User: How does a nanobody grip a helical surface where greasy side chains lie among charged and polar ones? The target is archaeal A-type ATP synthase subunit F.

Target: MMAELAVVGREQFVVGFQLAGIRTIFQPGDDPYRTFQEIRANKNISVVIVDEDVLNRLDLHDRSEIEDSVNPVFVPLSEEASQENLRRLIRKSVGVDLWEQK

Starting nanobody: QVQLQESGGGLVAAGGSLRLSCAASGNVSGIFAMGWYRQAPGKERELVASITVSGSENYADSVKGRFTISRDNAKNTVYLAMASLKPEDTAVYYCAALDPSFLPGLLGSGGAKVYWGQGTQVTVSS

This is the structural model for those sequences.
């Protein structure tokens, strides 16, 4: 039983993951912090891929709270060191490695 | 440069059926997945169904059991067979295609590439 993987971001960001087979997506409205709190309240979500543009809309204190979260873990795509782990999580979720396309 | 052309929309009575088609042209060799979104007036665009080149299918809960997505890889065309249509299915239906270069471009929110069609209207009368 896999922990649920979610994606939060603008439409352009989330639609790509959704087409690839990720079922749980969030598109923040005017208050992105509220969206993050909704995600944190869902006990089934353990990892969240985050559109960096959404994080940039948070003030410093709110951004630190999200970046420090351990349940769920929020993973912005801007971190170089975490990309191999992110690729593995995506592959487990969708059954293919999107970065190995011809 | 991928172009998507939808067809098959129209007016249909509740309980009826329609089949949408979406043909992809241009630089199609990089397309990994295609799918259908819909947008009703005053609502956000939502995923209806998607299919990957490997044949993996996903459906919105609201259409499971009524809609079937399929793909003809040789023609780069996807189909949405819609049955048991309800007035709530009334929307503009958009074809979308994912080029995998989209995901590497997400470092810093760069140029993601999901291609969209112009949309086709589906109207289900009660």

Expert: It must cover the hydrophobic patches without leaving buried polar groups unpaired. All structures and binding outcomes here are computed, not measured. Mutations are always in the binder, and numbering is sequential along each chain, not an antibody scheme.

User: What about glycine 35 to tryptophan, tyrosine 59 to glutamate and leucine 106 to isoleucine?

Expert: This candidate ranks far worse than its parent, the best design so far, and has no reliable pose. Gly35 in CDR1 grazes target Leu19, so tryptophan may not fit.

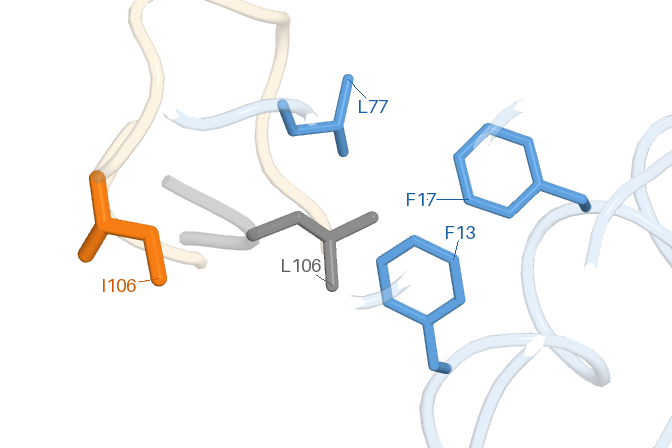
Leucine 106 to isoleucine, overlaid on the parent's pose, with old side chain gray, new orange, and target Phe13, Phe17 and Leu77 blue. Only one of the repeated predictions is pictured each time, with dashes for its possible hydrogen bonds; only those that persist from model to model count as bonds in the text.

User: Proline 100 to tyrosine, proline 104 to leucine and valine 114 to phenylalanine?

Expert: Computed binding drops sharply. Phenylalanine may crowd target Val15, where Val114 rests, but without a dependable pose the cause is uncertain.

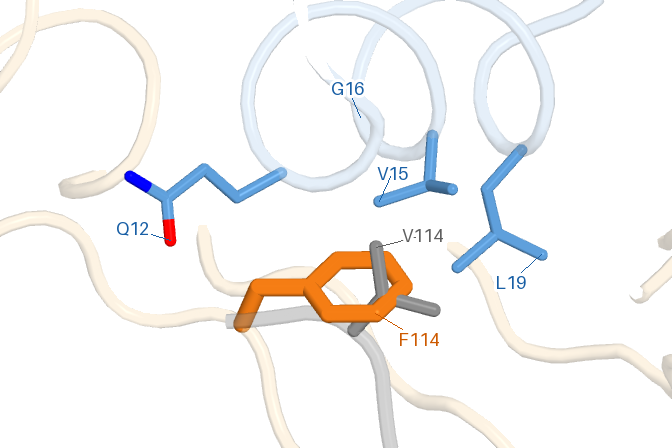
Valine 114 to phenylalanine, near target Val15 and Leu19.

User: Glycine 35 to arginine, leucine 98 to proline and leucine 107 to tyrosine?

Expert: It badly underperforms in silico and cannot be placed confidently. Leu98 in CDR3 covers target Gly16 and Leu19; proline might remove that cover and distort the backbone.

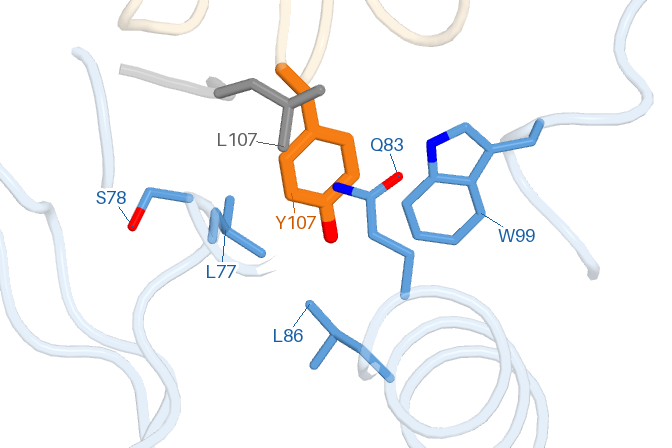
Leucine 107 to tyrosine, overlaid near target Leu77 and Ser78.

User: Phenylalanine 102 to leucine, with leucines 106 and 107 to isoleucine?

Expert: The ranking is about level, so the parent stays. Binder positions 102 and 106 release target Phe13 while Ile107 picks it up, perhaps compensating.

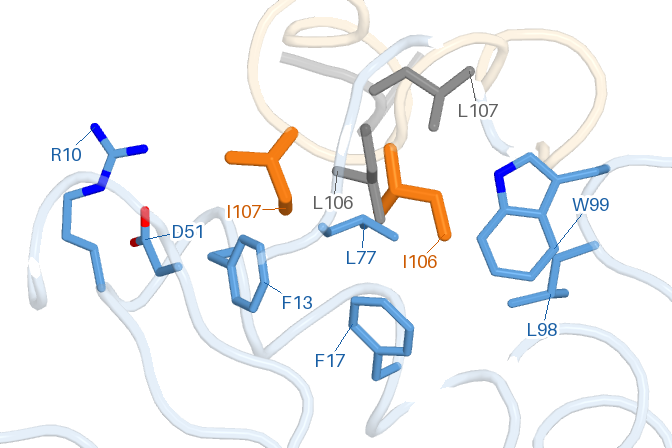
Leucines 106 and 107 to isoleucine, overlaid near target Phe13 and Leu77.

User: Serine 50 to arginine, phenylalanine 102 to tyrosine and proline 104 to arginine?

Expert: Computed binding goes up, making this the parent. Arg50 in CDR2 lies against target Leu19 as serine does, but its long side chain also hydrogen-bonds to that residue's backbone. Arg104 newly reaches target Trp99, Glu100 and Gln101. These gains may outweigh Tyr102 disengaging and the loss of bonds to target Arg23, though no mutation is isolated.

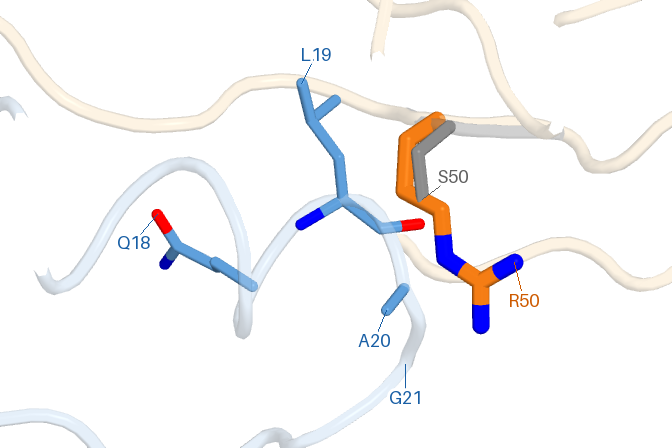
Serine 50 to arginine, near target Leu19 and Gly21.

User: Glycine 30 to serine, phenylalanine 32 to tyrosine and leucine 103 to threonine?

Expert: This ranks better, and all three carry forward. The pose shifts: the ring at binder position 32 moves from target Ala20 and Val96 to Ile90, which binder Leu98 also reaches, and hydrogen bonds to target Arg23 return. Ser30 and Thr103 make no lasting contact, so the benefit may lie in the new seating.

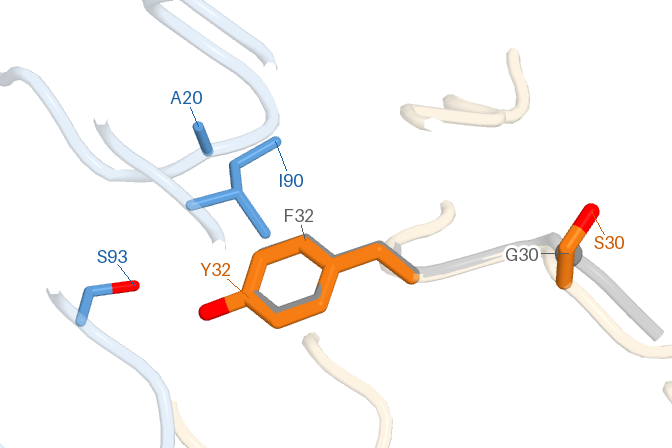
Phenylalanine 32 to tyrosine and glycine 30 to serine, overlaid near target Ala20 and Ile90.

User: Proline 100 to methionine, alanine 112 to asparagine and valine 114 to isoleucine?

Expert: A weaker binder is expected. In a shifted pose, Asn112 loses alanine's backbone hydrogen bond with target Gln83, Ile114 keeps target Val15 but not Leu19, and packing against target Ile90 disappears. The larger side chains may unseat CDR3.

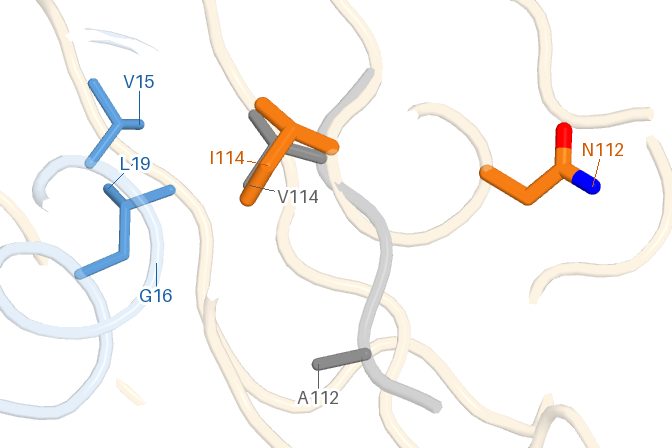
Valine 114 to isoleucine and alanine 112 to asparagine, overlaid near target Val15 and Leu19.

User: Leucine 98 to glutamine, arginine 104 to lysine and glycine 111 to arginine?

Expert: It ranks much worse, with no trustworthy pose. Leu98 sits among target Leu19, Ala20 and Ile90, greasy surroundings that probably suit a polar amide poorly.

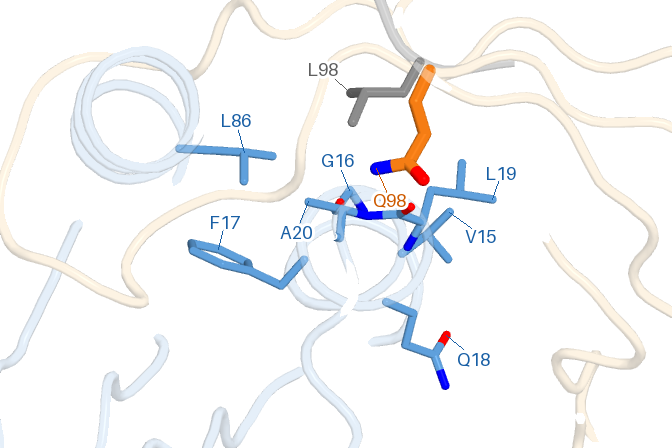
Leucine 98 to glutamine, overlaid near target Leu19 and Ala20.

User: Tyrosine 59 to valine, proline 100 to leucine and glycine 110 to threonine?

Expert: This candidate outperforms in silico and becomes the parent. Val59 gives up a backbone bond to target Arg23. Leu100 keeps target Ile90 and adds a backbone hydrogen bond to target Arg87, against which Thr110 now rests. Binder Arg104 and Ser109 engage target Glu80 and Glu84, respectively, suggesting CDR3 fits this helix more closely.

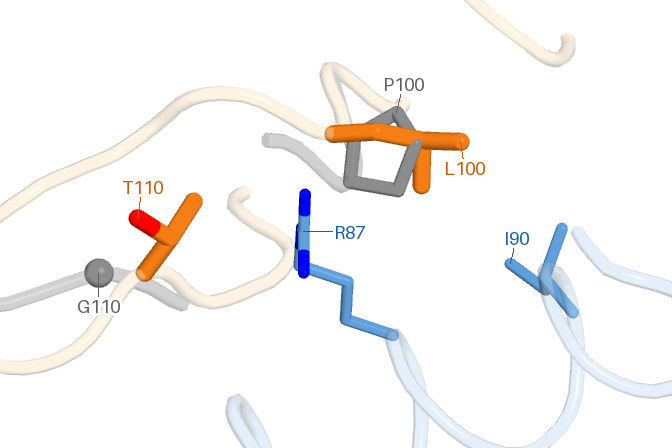
Proline 100 to leucine and glycine 110 to threonine, near target Arg87 and Ile90.

User: Arginine 50 to leucine, threonine 110 to serine and valine 114 to phenylalanine?

Expert: Computed binding falls steeply, leaving the pose uncertain. Leucine cannot supply arginine's hydrogen bond to target Leu19, and serine offers target Arg87 less surface; either could contribute, as could phenylalanine's bulk.

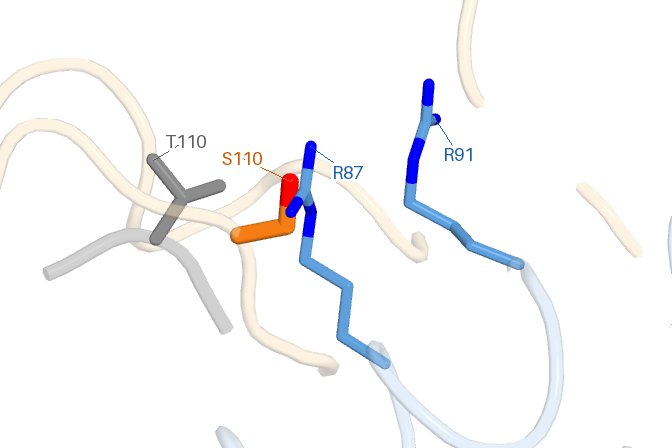
Threonine 110 to serine, overlaid near target Arg87 and Arg91.

User: Tyrosine 32 to tryptophan, serine 54 to phenylalanine and serine 56 to glycine?

Expert: It ranks far worse. Trp32 still meets target Ile90, and neither CDR2 position holds the target before or after. Some packing against target Gly16 and Glu84 is lost, which hardly explains so large a drop.

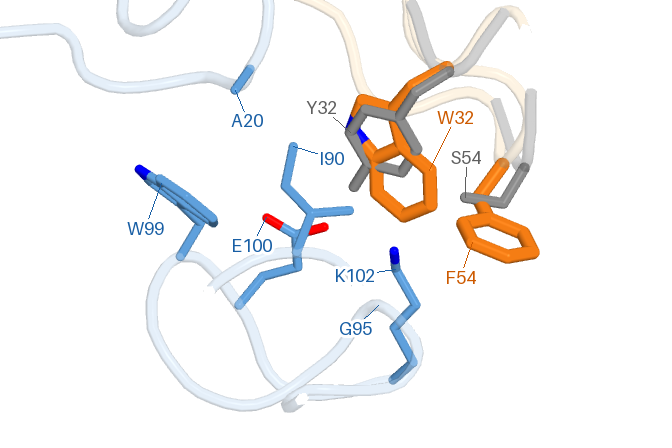
Tyrosine 32 to tryptophan and serine 54 to phenylalanine, with target Ile90 and Trp99.

User: Arginine 50 to threonine, leucine 98 to tryptophan and serine 109 to proline?

Expert: Much weaker binding is predicted, with no settled pose. Tryptophan may overfill Leu98's space between target Leu19 and Leu86, and proline lacks serine's hydrogen-bond donors for target Glu84.

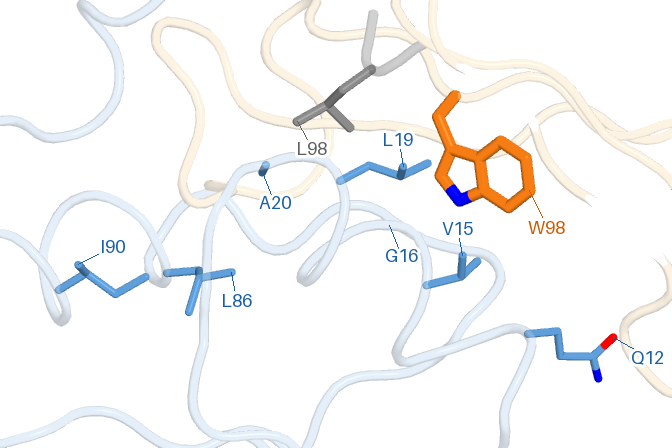
Leucine 98 to tryptophan, near target Leu19 and Leu86.

User: Tyrosine 32 to arginine, arginine 50 to tyrosine and threonine 110 to isoleucine?

Expert: This underperforms heavily in silico, and no reliable pose emerges. Charge beside target Ile90 could be costly, as could losing arginine's bond to the target backbone.

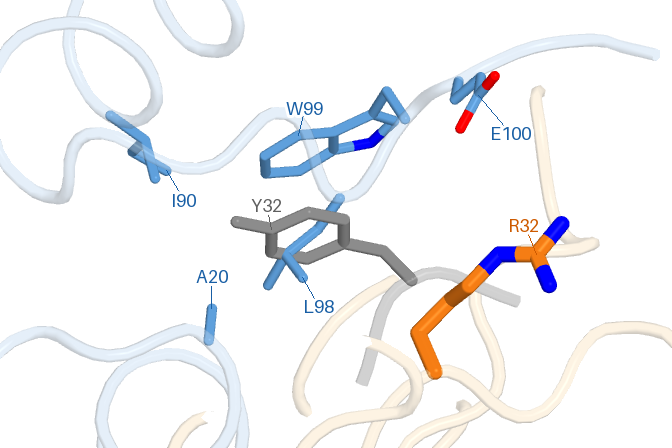
Tyrosine 32 to arginine, near target Ala20 and Ile90.

User: Tyrosine 32 to arginine, glycine 35 to tyrosine and serine 54 to tyrosine?

Expert: Computed binding goes far down. As with tryptophan and arginine at binder position 35, no convincing pose appears, consistent with little room beside target Leu19.

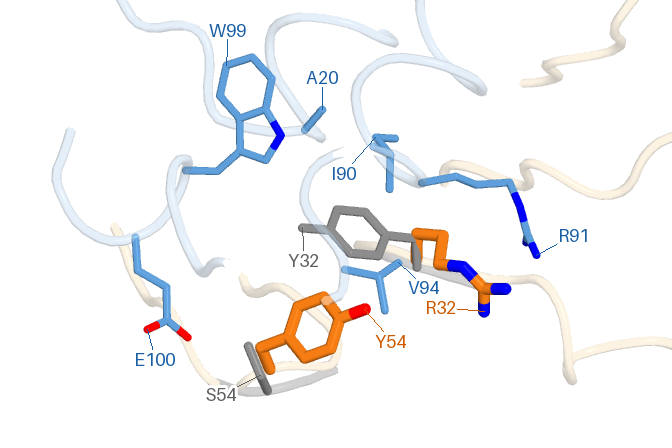
Tyrosine 32 to arginine and serine 54 to tyrosine, overlaid with target Ile90 and Trp99.

User: Serine 56 to glycine, asparagine 58 to methionine and alanine 97 to proline?

Expert: The candidate ranks much worse, its placement unresolved. Methionine cannot replace Asn58's hydrogen bonds to target Gly21 and Arg23, and proline may strain the base of CDR3.

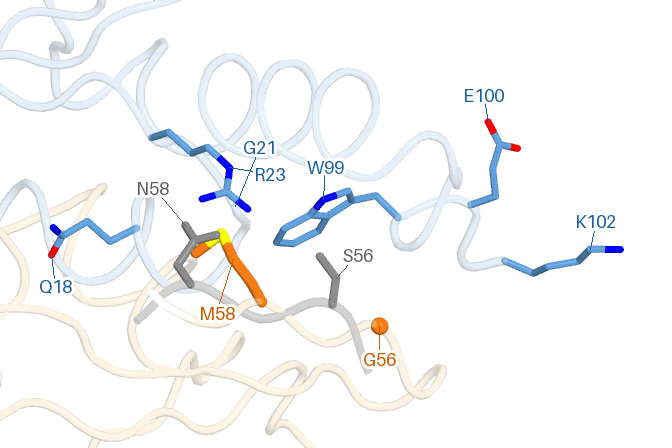
Asparagine 58 to methionine and serine 56 to glycine, near target Gly21 and Arg23.

User: Arginine 50 to methionine, arginine 104 to lysine and alanine 112 to proline?

Expert: It is expected to be a far weaker binder. The pose shifts, and Met50 touches target Leu19 without the hydrogen bond. Lys104, though still positive, loses the salt bridge to target Glu80. Pro112, lacking a backbone NH, keeps its packing but not the bond with target Gln83. Packing alone seems insufficient.

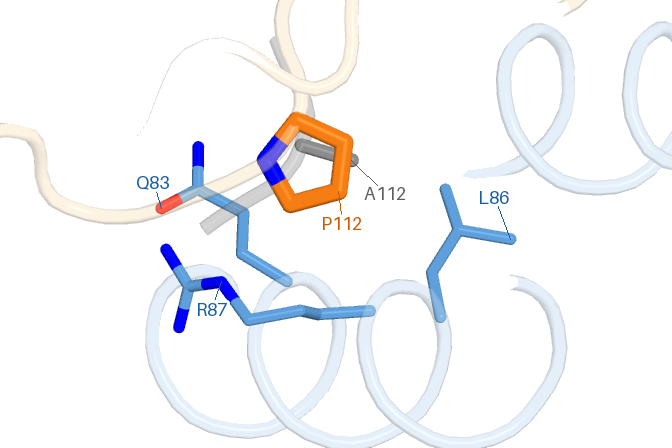
Alanine 112 to proline, near target Gln83, Leu86 and Arg87.

User: Which design is best overall?

Expert: The candidate that adds Val59, Leu100 and Thr110 to the inherited Ser30, Tyr32, Arg50, Tyr102, Thr103 and Arg104. It ranks far better than the start, with a confidently predicted interface.

Its sequence: QVQLQESGGGLVAAGGSLRLSCAASGNVSSIYAMGWYRQAPGKERELVARITVSGSENVADSVKGRFTISRDNAKNTVYLAMASLKPEDTAVYYCAALDLSYTRGLLGSTGAKVYWGQGTQVTVSS

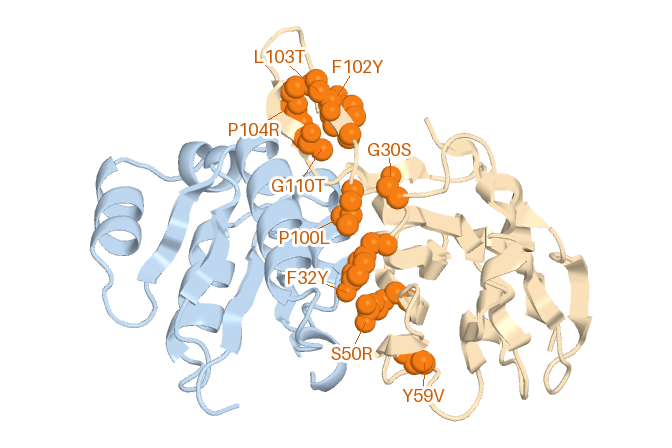
The final complex, with target pale blue, binder pale orange and side chains differing from the start as orange spheres.

User: What does this target want from a binder?

Expert: The predictions favor a snug hydrophobic center: binder Ala33, Tyr37, Leu98, Val114 and Trp116 over target Val15 and Leu19, with binder Tyr32 and Leu100 against target Ile90.

Around it they favor polar partners. Binder Arg50 and Asn58 bond to the target backbone at Leu19 and Gly21, while binder Arg45 and Arg104 pair with target Glu11 and Glu80. In CDR3, Ser109, Thr110 and the Ala112 backbone hold target Glu84, Arg87 and Gln83, respectively.

Because the mutations come in groups, rules for single positions remain inferences. Still, the predictions argue against bulk at binder positions 35 and 114, replacing Leu98 with something polar or oversized, new prolines in CDR3, and giving up the hydrogen bonds of Arg50, Asn58 and Arg104.